# A helical minibinder against a hemerythrin family protein

The target was a hemerythrin family protein from Campylobacterales, or possibly one domain of it. Its binding site was largely helical, running along two stretches of helix and across a short loop.

Target sequence: MLPVWKSRYSVNHTGLDAQHKELFRLAAQVYGLDASAATKARISSLMQAFYAYIKNHFSEEEEYMRIIGYPKLEEHRKQHQEITASLNKIIKQSQSLKEIRVSMRMVVKLWLVNHILEHDMQYERWRKKERHRKIQEADEEYEDI

Starting binder, 63 residues: GMTIEERIRQAKDKTGEASTEWDRKKRESYRYGSPRAAREAKRLQKEAIRYFALALQLREQAE

This is the structural model for those sequences.
Amino acid sequence: MLPVWKSRYSVNHTGLDAQHKELFRLAAQVYGLDASAATKARISSLMQAFYAYIKNHFSEEEEYMRIIGYPKLEEHRKQHQEITASLNKIIKQSQSLKEIRVSMRMVVKLWLVNHILEHDMQYERWRKKERHRKIQEADEEYEDI
Amino acid sequence: GMTIEERIRQAKDKTGEASTEWDRKKRESYRYGSPRAAREAKRLQKEAIRYFALALQLREQAE
């Protein structure tokens, strides 16, 4: 069973939180596609939507990390590249929409959730520490005046 | 012309090519602060999304 989005997963950014919520929703739809009930049109449209959404999300998230000065941006980008490469490999190696459905379920379960829960939270934890550090520095400067 | 399976293979290949070049241009954009590389990366991202969608749409038609 896939985790559902929870408020503790927030990165305190309205746009990125909305994107993470939508990715959890899309992941649930991908993982919930039943082999006996899924039409080829449904598989195709859902995979297209998922790919487009995740590529756009990674781009905006990388830009956010660049703007806030996150020091491990390139390490985080490498994980985005690995996920994207896995998606591209699925369509390259698969010979049917049925195979794509099966492979996408695996990617969603193993990659997307771990990425959001573990790696995206790292840049938010860093941002909070950096903000607290700047507040403490300002207080120290005021006391020295 | 091209058979539907040949068109699918081409769309799959172009998806990978656009994704690889996208990554290269993103690295240039961040490393050197290049607005041109940033614009090209956005174009390549849209291209990768379009070819991924095309590969699936063609597969849907063939099945």

Every structure here was modelled, and every gain, loss or tie in binding was a computational estimate rather than a measurement. Each candidate carried mutations in the binder and was compared with its parent, the best design up to that point.

## The two binder helices and the tail

The first candidate, D23→Y, replaced a helix 1 aspartate that formed a salt bridge with target R77 and both packed against and hydrogen-bonded to target Q81. Predicted affinity fell sharply, and no reliable complex emerged. Losing the negative charge beside R77, or adding a bulky ring, may have been responsible.

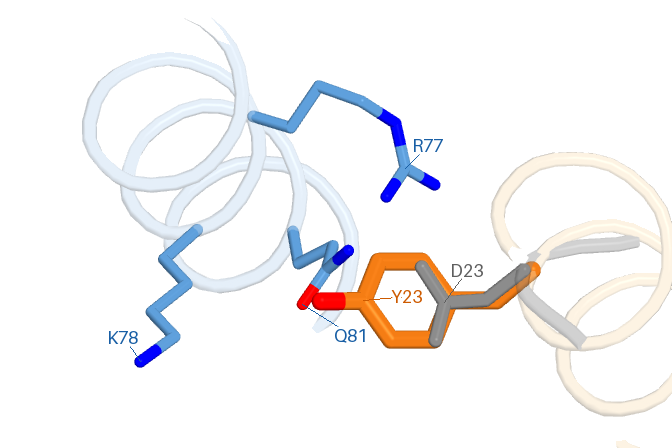
D23→Y overlaid on the parent's pose near target R77 and Q81, with the old side chain gray, the new one orange and target residues blue. Only one of the repeated predictions is pictured each time, with dashes for its possible hydrogen bonds; the description keeps to bonds found in a majority of the models.

On helix 2, I49→M changed a residue resting against target Y51, A52 and K55. It was predicted to weaken binding greatly, leaving the binder's position uncertain. Methionine is also hydrophobic, but its flexible, unbranched chain perhaps matched this surface less well than isoleucine.

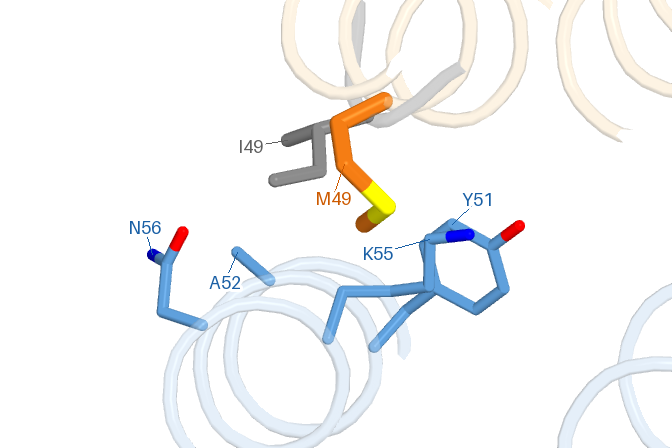
I49→M overlaid on the parent's pose beside target Y51, A52 and K55.

E63→Q altered the binder's tail, where glutamate lay against target S96 and L97 and hydrogen-bonded to the L97 backbone. The candidate scored far below the parent in predicted binding and had no dependable pose. Glutamine can also hydrogen-bond, so the contacts did not explain so large a drop.

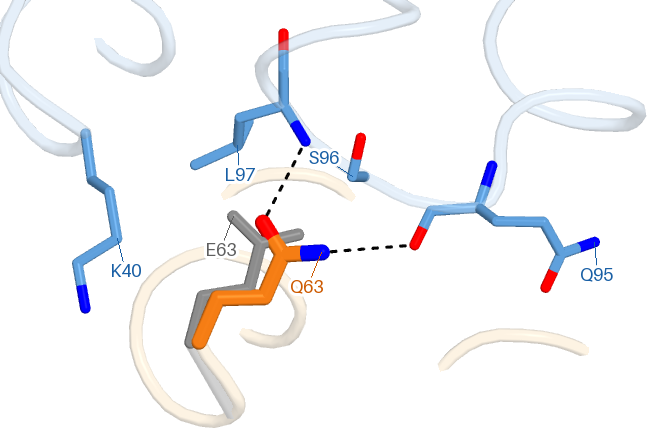
E63→Q with target K40, S96 and L97.

S19→N/A53→K involved both helices: S19 hydrogen-bonded to target Y51 and N88, while A53 touched target Q48. Predicted binding was severely reduced. With no trustworthy model and two mutations at once, neither could be singled out.

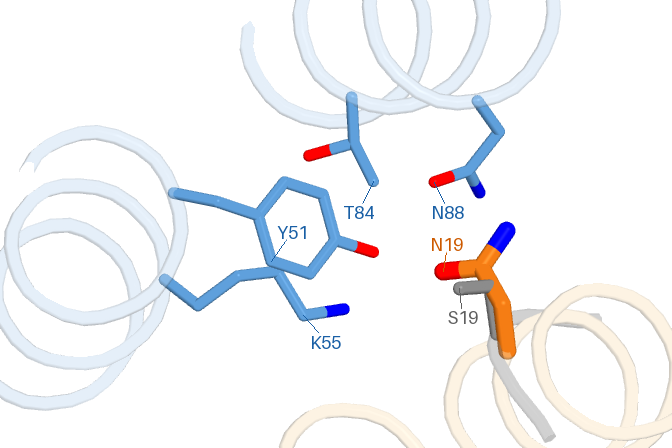
S19→N overlaid on the parent's pose near target Y51 and N88.

In Y30→H/A53→Y, the same alanine changed along with a helix 1 tyrosine lying across target E62, R66, L73 and R77. Predicted affinity decreased steeply, and the binder could not be placed with confidence. Histidine may have covered too little of that patch, or tyrosine may have crowded target Q48.

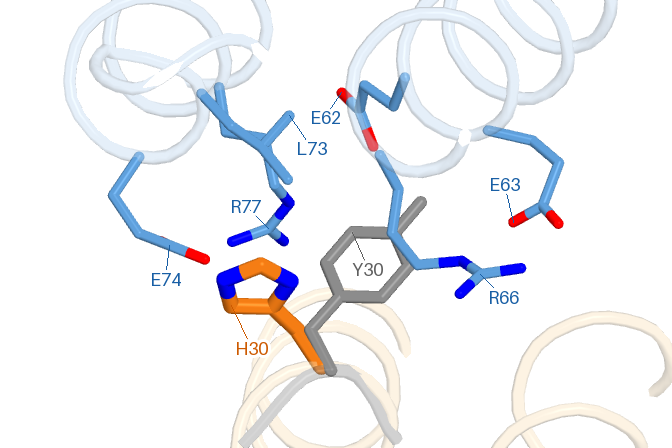
Y30→H overlaid on the parent's pose among target E62, R66, L73 and R77.

L56→A/R59→E came next, on helix 2. L56 packed against target M47 and Q48, while R59 lay along target Q95, S96 and L97 and hydrogen-bonded to the Q95 backbone. The pair was predicted to weaken binding drastically, with no convincing pose. Alanine offers less hydrophobic surface, and glutamate cannot donate a hydrogen bond to a backbone carbonyl, so either could have mattered.

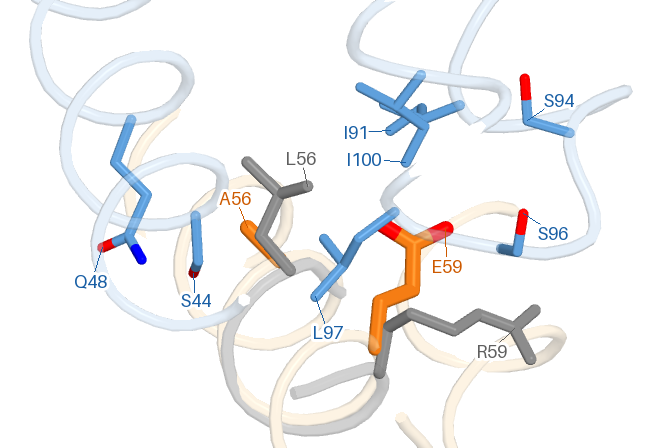
L56→A/R59→E overlaid on the parent's pose near target Q48, S96 and L97.

## Helix 1 opposite target R77

D23→F returned to the aspartate paired with target R77 and Q81. Predicted affinity fell a long way, again without a reliable complex. Both aromatic replacements had fared alike, suggesting that an uncharged ring was a poor match for these polar partners.

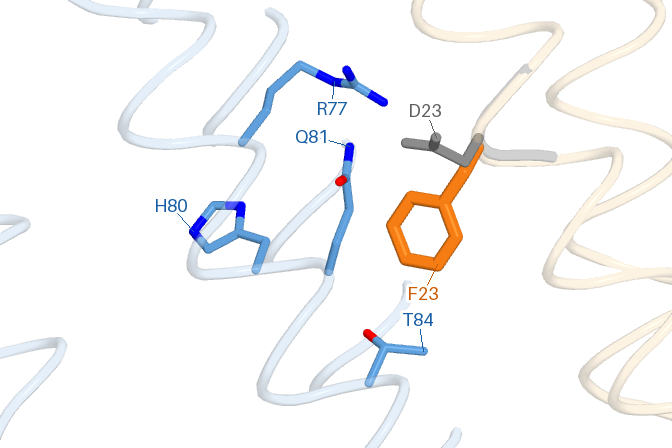
D23→F overlaid on the parent's pose beside target R77 and Q81.

D23→E/R27→E lengthened that aspartate and reversed the charge of an arginine that only grazed target R77. Predicted affinity rose greatly, and this candidate became the parent. E23 kept the salt bridge to R77 and the contacts with Q81, while E27 still made little contact.

Elsewhere, binder K26 gained a salt bridge with target E62, and binder S19 and W22 reached target K55. S19 lost its bond to target Y51, and binder T15 and Q57 lost some packing. A more negative surface plausibly suited R77, although neither mutation could be credited alone.

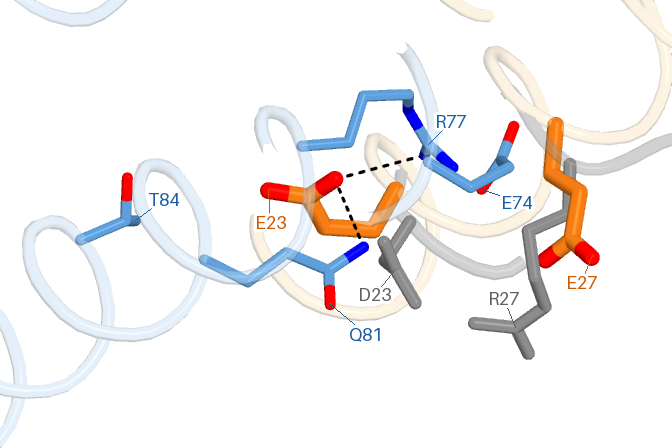
D23→E/R27→E with target E74, R77 and Q81.

## Helix 1 opposite target N88 and I91

S19→N was then tried by itself, replacing a serine that now hydrogen-bonded to target K55 and N88. Predicted binding was improved, and the mutation was kept. N19 bonded only to K55, and binder F52 lost contact with target Q48, so the contacts gave no clear reason for the gain. The earlier loss with S19→N/A53→K may therefore have reflected the lysine or the different parent.

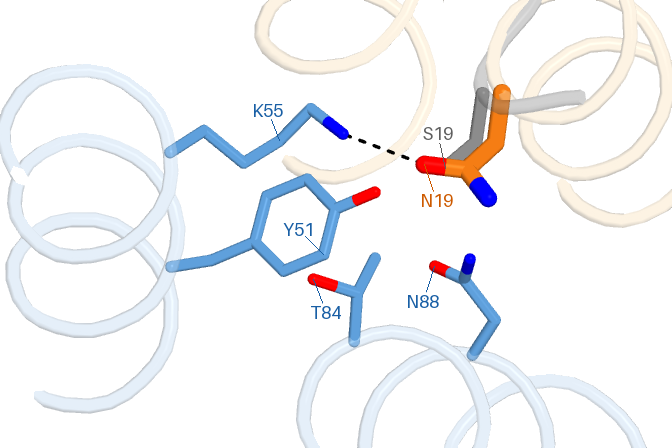
S19→N with target Y51, K55 and N88.

K12→T shortened a lysine that packed against target I91 and K92 and hydrogen-bonded to the backbone of target I91 and S94. Predicted affinity increased, making this the new parent. Threonine kept the packing without those bonds. Binder N19 gained hydrogen bonds to target Y51 and N88 and touched target T84, while binder K26 moved away from the like-charged target R77. Binder W22 lost its contact with target K55, and Y30 its bond to target E62. The shorter residue may have let helix 1 settle more favorably, while also removing a positive charge beside K92.

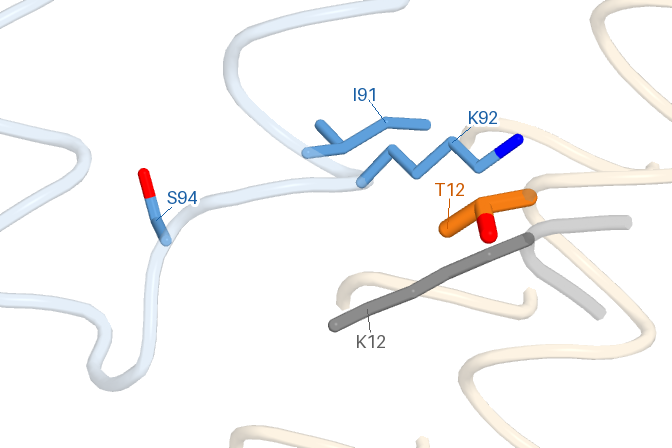
K12→T with target I91, K92 and S94.

## The edges of the interface

E27→M/E60→K replaced two glutamates. In this parent, E27 formed a salt bridge with target R77, though it also sat near the like-charged target E74. E60 packed against target K40, A41, S44 and L97 and hydrogen-bonded to S44. Predicted binding was heavily reduced, with no credible pose. Losing the salt bridge or placing a lysine beside K40 could each have contributed.

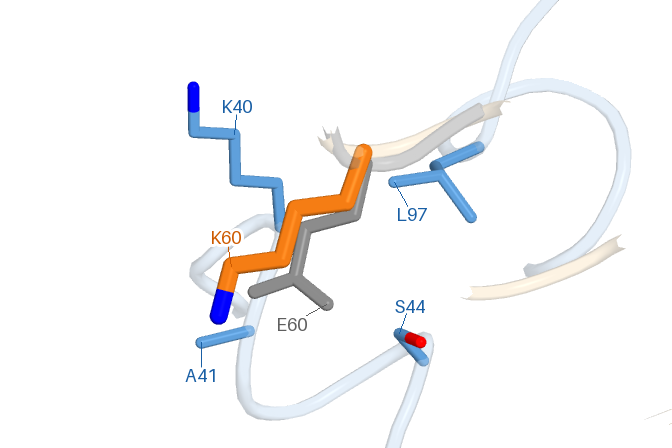
E60→K overlaid on the parent's pose near target K40, S44 and L97.

R59→E/E60→R swapped neighboring charges. R59 lay along the target loop, now bonding to the backbone of both S94 and Q95, and E60 sat by target K40 and S44. The candidate scored far below the parent in predicted affinity, and its placement was unresolved. The swap preserved net charge, so the location of each side chain probably mattered.

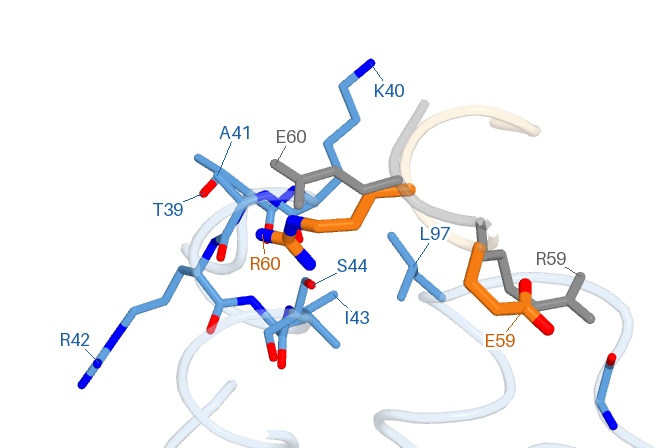
R59→E/E60→R overlaid on the parent's pose near target K40, S44, S94 and L97.

Y30→R/A53→D put charges where tyrosine covered target R66, L73 and R77 and alanine touched target Q48. Predicted affinity dropped sharply, and no dependable complex was found. R30 might have been repelled by the two arginines, but the aspartate's share was unknown.

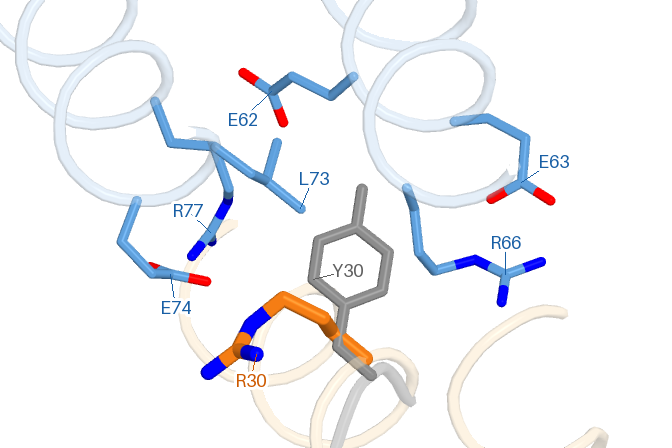
Y30→R overlaid on the parent's pose among target R66, L73 and R77.

## Helix 2 and the tail

A53→Q changed only the alanine against target Q48. Predicted binding was essentially unchanged, and the parent was retained. Q53 kept the packing and added a hydrogen bond to the Q48 backbone. There was evidently room for a longer side chain, but the new bond perhaps only repaid the cost of ordering it and displacing water.

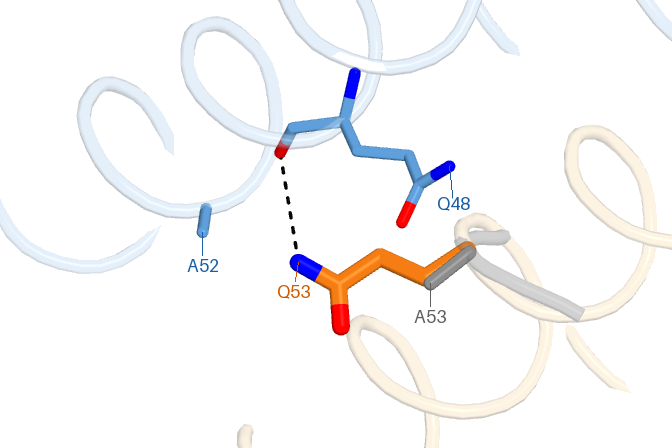
A53→Q with target Q48 and A52.

I49→L moved the side-chain branch of the residue touching target Y51, A52 and K55. It was predicted to weaken binding. Leucine reached only A52, and among other shifts, binder Y30 lost its packing against target R77 and binder E23 approached the like-charged target E62. Together with the methionine result, this suggested that isoleucine's shape mattered beyond its hydrophobicity.

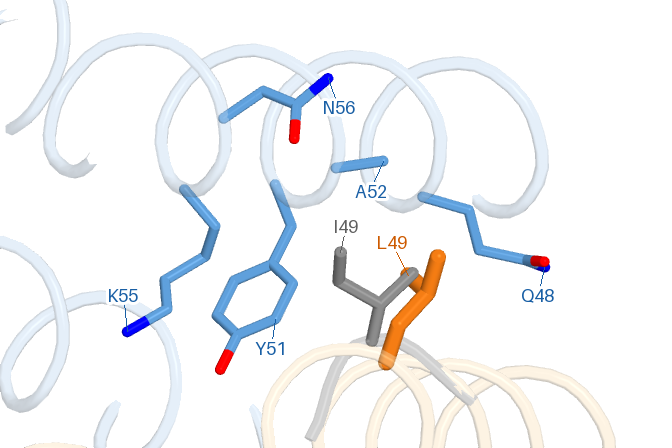
I49→L with target Y51, A52 and K55.

A53→K placed lysine, this time alone, at the position touching target Q48. Predicted affinity decreased. K53 still packed against Q48, but binder N19 lost its hydrogen bond to target N88. Since the similarly long glutamine was tolerated, the charge may have been at fault, though the contacts did not show how.

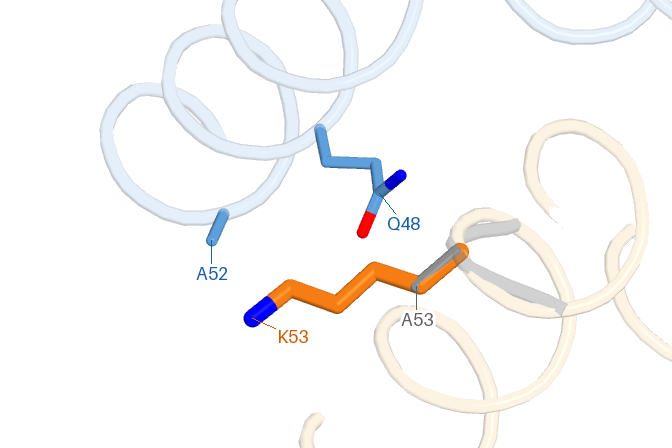
A53→K with target Q48 and A52.

A48→R/L56→Y enlarged an alanine that just brushed target Y51 and the leucine against target M47 and Q48. The candidate scored far below the parent in predicted binding, with no reliable pose. Crowding at either position was a plausible cause.

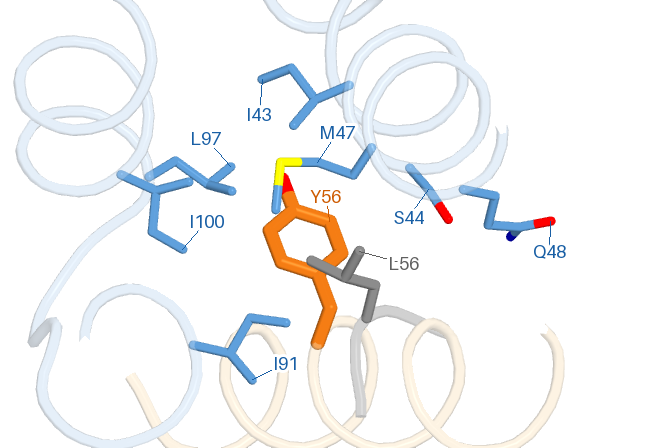
L56→Y with target M47, Q48 and L97.

Q45→M/E63→L exchanged two polar residues for hydrophobic ones. Q45 touched target K55 and hydrogen-bonded to target N56 and S59, while E63 lay against target S96 and L97, with hydrogen bonds to K40 and the L97 backbone. Predicted affinity stayed about level, so the parent remained. M45 packed against K55 and N56, and L63 against target Q95, S96 and L97. Binder T12 and T15 reached target N88, while N19 and Q57 each lost a hydrogen bond. New packing may have offset the lost bonds. Position 63 thus did not strictly need a charge, which left the earlier E63→Q result unexplained.

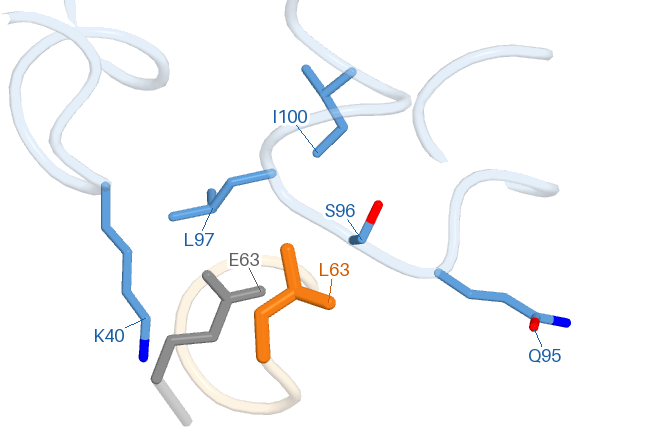
E63→L with target Q95, S96 and L97.

## The whole interface

The best design carried K12→T/S19→N/D23→E/R27→E. Its predicted affinity was far above that of the starting binder, and its interface was modelled with confidence.

Final binder: GMTIEERIRQATDKTGEANTEWERKKEESYRYGSPRAAREAKRLQKEAIRYFALALQLREQAE

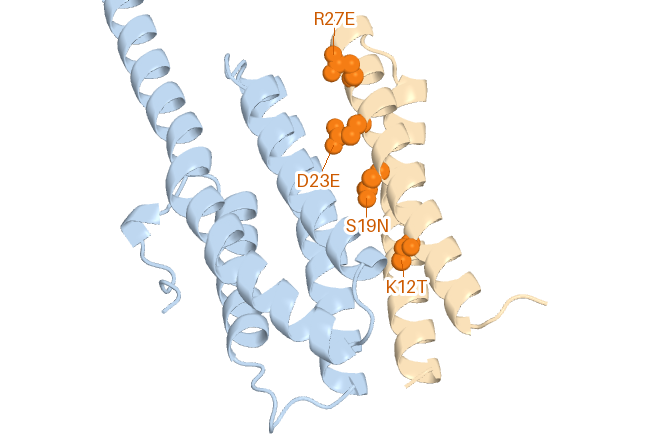
The final complex, with the target pale blue, the binder pale orange and side chains that differ from the start as orange spheres.

On binder helix 1, the predictions favored acidic residues facing target R77, with E23 and E27 introduced as a pair. They also favored threonine at 12 against target I91 and K92, and asparagine at 19 among target Y51, K55 and N88. Binder D13 and K26 supplied modelled salt bridges to target K92 and E62, but were never varied.

On helix 2, the predictions favored isoleucine at 49 against target Y51, A52 and K55, beside the untested binder F52, and alanine or glutamine at 53. Binder Y30, L56, R59 and E60 seemed best retained for their packing and hydrogen bonds, although each was changed only alongside another mutation.

The changes to avoid, according to the predictions, were aromatic rings at binder position 23, methionine or leucine at 49, lysine at 53, glutamine at 63 and, less certainly, charge reversals at 59 and 60.